Substitutions in an antibody Fv modelled against sigma 54 modulation protein

The binder covered a stretch of β-sheet and adjoining loops on sigma 54 modulation protein (S30EA ribosomal protein) from Planctomycetota, possibly a single domain of it. This surface mixed basic and acidic side chains with hydrophobic patches. All structures were generated by a model, and effects on binding were predicted from them rather than measured.

Target sequence: MAISVHARGIRMTESLKSWVETKLESAVSRLGHRGQSVRVLLFDENGPNRGGEDKACRVVVRMARNETLVVEDKDVHIHALVDRVCDRIALAIDRRAERRRAHR

Starting Fv: VH: QVHLVQSGSELKKPGASVKVSCKASGYTITKYNIKWVRQAPGQGLEWMGWINTKTGEPAYAQGFTGRFVFSLDTSVDTAFLEISSLKTEDTGIYYCATTLPIDPDDDGYNLFALNVWGRGTLVTVSS VL: QSVLTQPPSASGTPGQSVNISCSGSSSDILENFVYWYQQLPGTAPKLLIYRDNNRPSGVPDRFSGSKSDTSASLAISGLRSEDEADYYCATLEGMSTDILFGGGTKLTVL

The prefixes H: and L: mark the binder's heavy and light chains, each numbered sequentially. Unprefixed residues belong to the target. Each candidate was built from, and compared with, the working design, the best obtained up to that point.

1. H:N52->Q with H:G108->D ranked level with the starting design, which was retained. In CDR-H2, the longer glutamine packed against D44, which asparagine had only grazed. In CDR-H3, aspartate formed a salt bridge with R88 that glycine could not make. These added contacts brought no evident advantage.

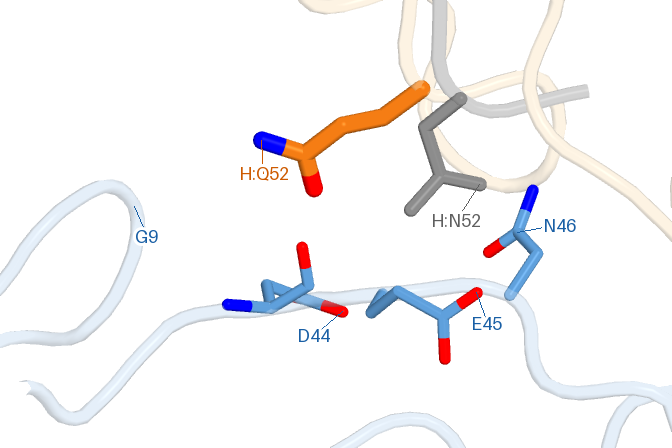
H:N52->Q beside target G9, D44, E45 and N46, with the old side chain gray, the new one orange and the target blue. Here and below, any dashes link polar atoms that lie close in one sampled model; only those that persist from model to model count as bonds in the text.

2. H:Y32->V with H:L111->N ranked far worse. The CDR-H1 tyrosine had rested against P48, and the CDR-H3 leucine against F43. The candidate could not be placed reliably, so its contacts were unknown. A shorter side chain beside the proline and a polar amide beside the phenyl ring could each have removed useful packing.

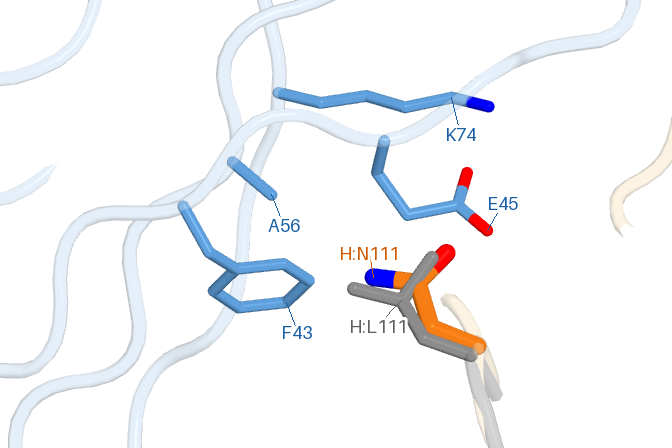
H:L111->N overlaid on the earlier pose, with F43, E45, A56 and K74.

3. Combining H:D107->S, H:L111->Q, L:N32->R and L:L92->N was expected to give a much weaker binder. No dependable pose emerged. H:D107 had hydrogen-bonded to R88 through backbone, while L:N32 had hydrogen-bonded to R58 and L:L92 had packed against it. Another amide facing F43, or an arginine facing R58, could have been responsible, but the effects were inseparable.

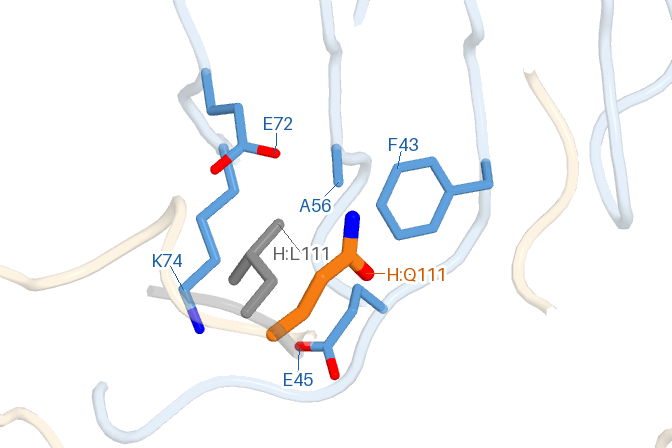
H:L111->Q overlaid on the earlier pose, with F43, E45, A56, E72 and K74.

4. H:K31->G, H:W50->R, H:N52->Q and H:G108->D together ranked better and became the working design. In CDR-H2, arginine formed a salt bridge with D44, which tryptophan had scarcely reached, and H:Q52 hydrogen-bonded to N46. H:D108 again paired with R88, while position H:31 stayed marginal. Because candidate 1 had been neutral, the gain probably required at least one of the two additional substitutions, with charge pairing at D44 a plausible source.

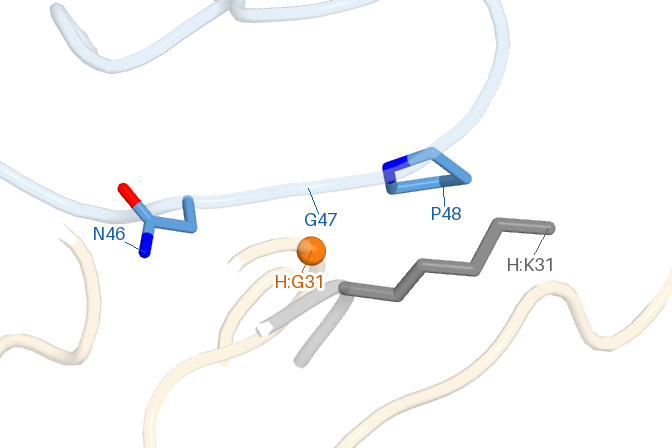
H:K31->G beside N46, G47 and P48.

5. A weaker binder was expected from H:G31->L, H:Y109->S, L:L30->Y and L:S96->E. Serine gave up the CDR-H3 tyrosine's packing on P48 and K74, and H:L31 added no real contact. L:Y30 kept the packing on N66 and T68 and gained a hydrogen bond to the N66 backbone, but L:D69 lost its hold on N66. L:E96 traded a backbone hydrogen bond with R58 for a salt bridge with R8, and H:K54 lost its bridge to D54. The losses apparently outweighed the gains.

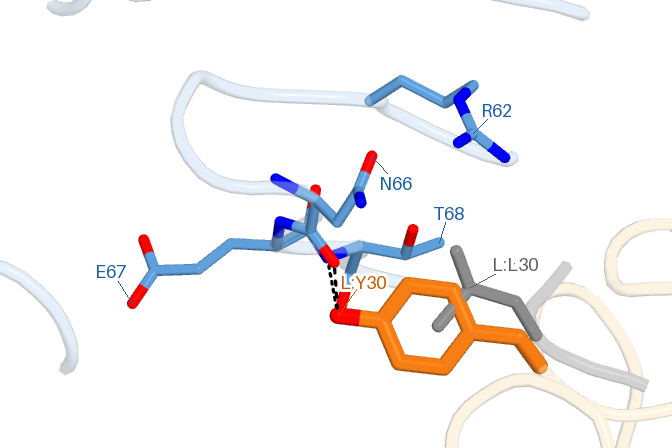
L:L30->Y beside R62, N66, E67 and T68.

6. H:N33->Y, H:K35->S, H:R50->N and L:M95->D ranked far worse. The model found no convincing arrangement. The original heavy-chain residues had hydrogen-bonded to E45 and N46 and supplied positive charges for E45 and D44. The CDR-L3 methionine had lain across R39, V40 and L41, a greasy contact that a short carboxylate would be unlikely to reproduce. No single cause could be assigned.

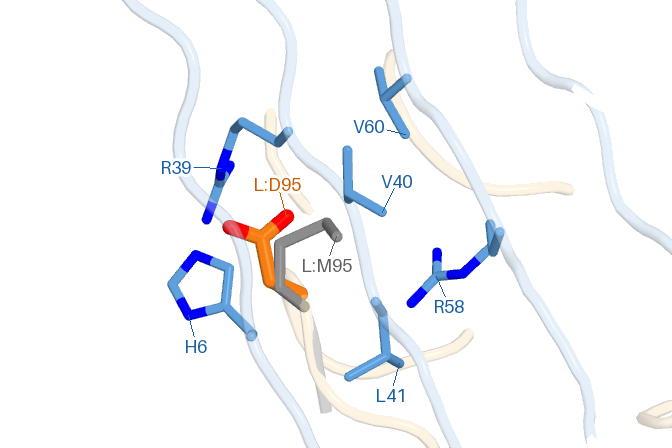
L:M95->D overlaid on the earlier pose, with target H6, R39, V40, L41, R58 and V60.

7. H:K54->D with H:Y109->S ranked worse. The CDR-H2 lysine had formed a salt bridge with D54 and a hydrogen bond to the G52 backbone. Aspartate merely packed on N46 and brought negative charge toward an acidic region. As in candidate 5, H:S109 replaced the tyrosine's contacts with almost nothing, so either substitution might have contributed.

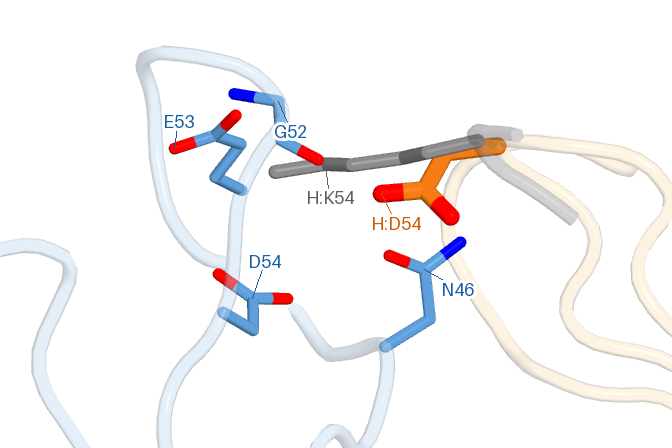
H:K54->D beside N46, G52, E53 and D54.

8. H:T53->Y and L:N32->D were expected to make a much weaker binder. Both replaced small, neutral hydrogen-bonding residues, the partners of N46 and R58 respectively, and the resulting pose was too uncertain to interpret. Tyrosine may have crowded the N46 loop. Aspartate might seem suited to R58, but any such attraction did not rescue the pair.

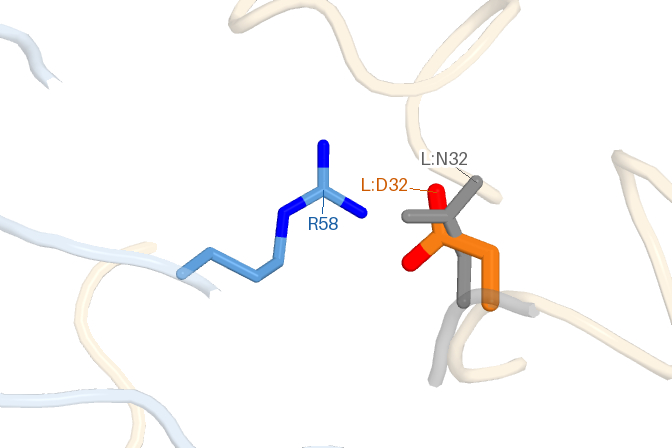
L:N32->D overlaid on the earlier pose, with R58.

9. H:N33->P with L:L92->G left the ranking essentially unchanged, and the pair was not adopted. Proline kept the packing on E45 and N46 without asparagine's hydrogen bonds, and glycine lost contact with R58. The salt bridges from H:K35 to E45 and H:K54 to D54 also disappeared. New CDR-H2 contacts with N46, N49 and E53 may have compensated, suggesting that the lost interactions were replaceable.

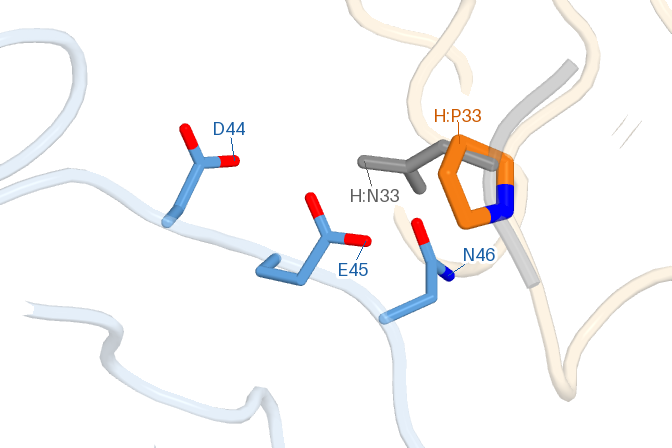
H:N33->P beside D44, E45 and N46.

10. H:K35->L with L:M95->V ranked far worse. No trustworthy pose was obtained. Leucine could not pair with E45, and the short, branched valine probably could not span R39, V40 and L41 as methionine had. Candidate 9 had tolerated losing the E45 bridge, which cast suspicion on the valine, although replacing H:K35 could have had other costs.

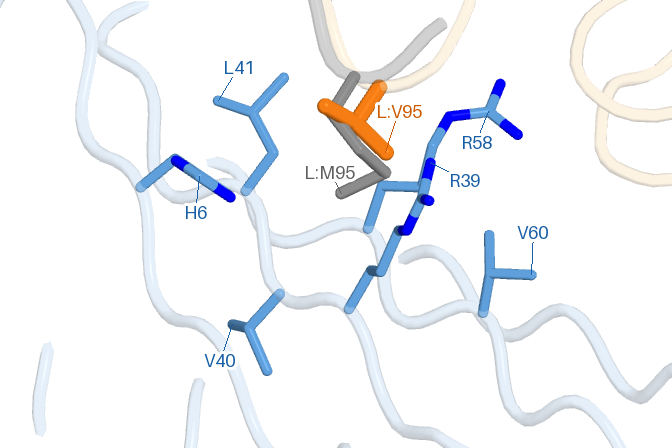
L:M95->V beside target H6, R39, V40, L41, R58 and V60.

11. The candidate carrying H:Y32->H and H:L111->I was expected to be a weaker binder. Histidine lost the tyrosine's packing on G47 and P48 and only brushed N46. Isoleucine preserved the contacts with F43 and K74 and added E45. The lost loop packing was therefore the more visible explanation, though a cost from isoleucine's different shape was not excluded.

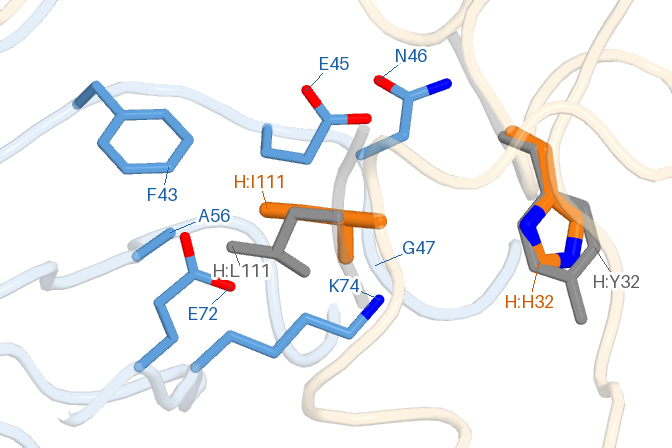
H:L111->I and H:Y32->H with F43, E45, N46, G47, A56, E72 and K74.

12. L:S27->D with L:S96->T ranked about the same, and the working design stood. The CDR-L1 aspartate turned a glancing contact with R39 into a salt bridge. Threonine kept the backbone hydrogen bond with R58, while neighboring L:T97 lost its packing on R8. As in candidate 1, an extra ion pair came without a net gain.

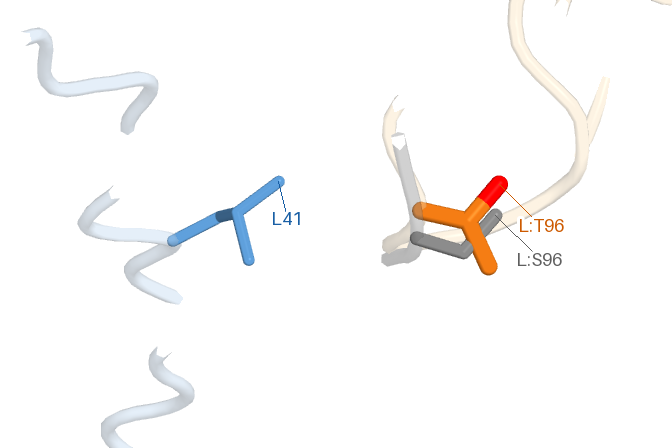
L:S96->T beside L41.

13. L:L92->T with L:T97->I was expected to give a stronger binder, and both CDR-L3 substitutions were carried forward. L:T92 kept leucine's packing on R58 and added a hydrogen bond, although L:G94 lost its backbone bond to that arginine. L:I97 packed on R8 and F43 as threonine had, presumably offering the aromatic ring more nonpolar surface. Either could have produced the gain.

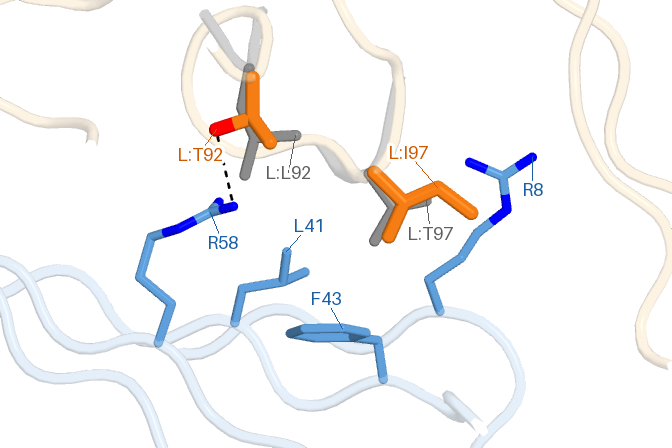
L:T97->I and L:L92->T with R8, L41, F43 and R58.

14. H:Y109->N with L:D28->N ranked better and became the working design. H:N109 replaced packing on D73 and K74 with a hydrogen bond to D73, a contact serine had not made. H:T99 gained a hydrogen bond to E45 and H:L111 reached A56, while two light-chain contacts with R58 were lost. Position L:28 had no stable target contact before or after, so any contribution from it was probably indirect.

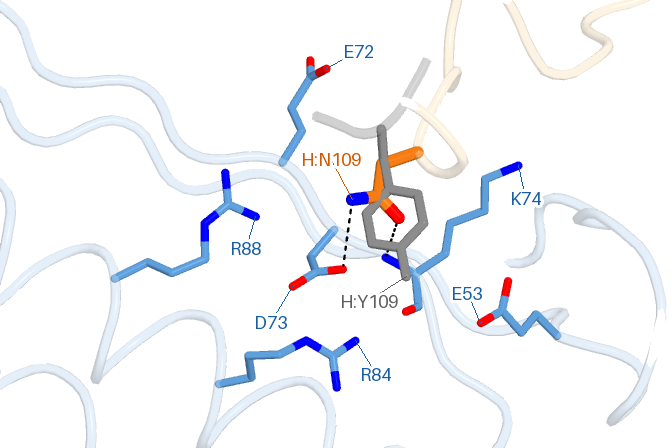
H:Y109->N with E53, E72, D73, K74, R84 and R88.

Candidate 14 was the best overall, ranking far better than the start, with a confidently modelled interface. It carried H:K31->G, H:W50->R, H:N52->Q, H:G108->D, H:Y109->N, L:D28->N, L:L92->T and L:T97->I.

Final Fv: VH: QVHLVQSGSELKKPGASVKVSCKASGYTITGYNIKWVRQAPGQGLEWMGRIQTKTGEPAYAQGFTGRFVFSLDTSVDTAFLEISSLKTEDTGIYYCATTLPIDPDDDDNNLFALNVWGRGTLVTVSS VL: QSVLTQPPSASGTPGQSVNISCSGSSSNILENFVYWYQQLPGTAPKLLIYRDNNRPSGVPDRFSGSKSDTSASLAISGLRSEDEADYYCATTEGMSIDILFGGGTKLTVL

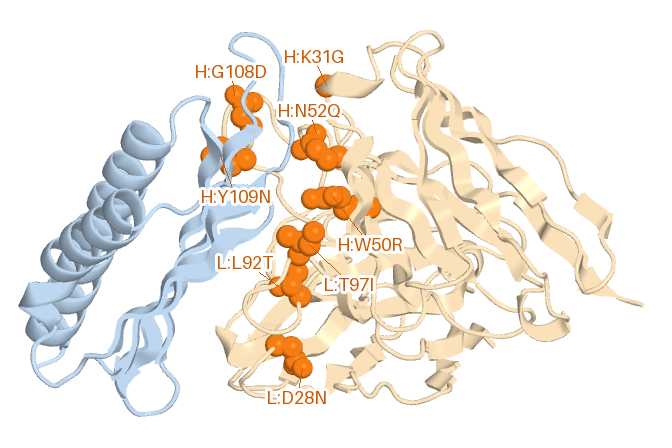
The whole final complex, with the target pale blue, the binder pale orange and side chains differing from the start as orange spheres.

The predictions favored nonpolar packing on the sheet, with H:L111, H:F112 and L:I97 around F43, L:F33 on V70 and E72, and a long, flexible L:M95 across R39 to L41. The acidic residues D44, E45 and D54 were matched by H:R50, H:K35 and H:K54, and the basic R39 and R62 by L:E31. Tyrosine at H:32 covered G47 and P48. Neutral hydrogen-bonding side chains suited N46 (H:N33, H:Q52, H:T53), R58 (L:N32) and D73 (H:N109).

The predictions disfavored candidates with amides at H:111, shorter side chains at L:95 or H:32, uncharged residues at H:35, aspartate at H:54, serine at H:109, tyrosine at H:53 or a charge at L:32. Substitutions were always tested in combination, so these preferences remained inferences. Added salt bridges to R88 or R39 did not by themselves improve the ranking, and the R88 bridge was not among the final contacts. The modelled surface appeared to favor intact hydrophobic packing surrounded by well-placed polar partners.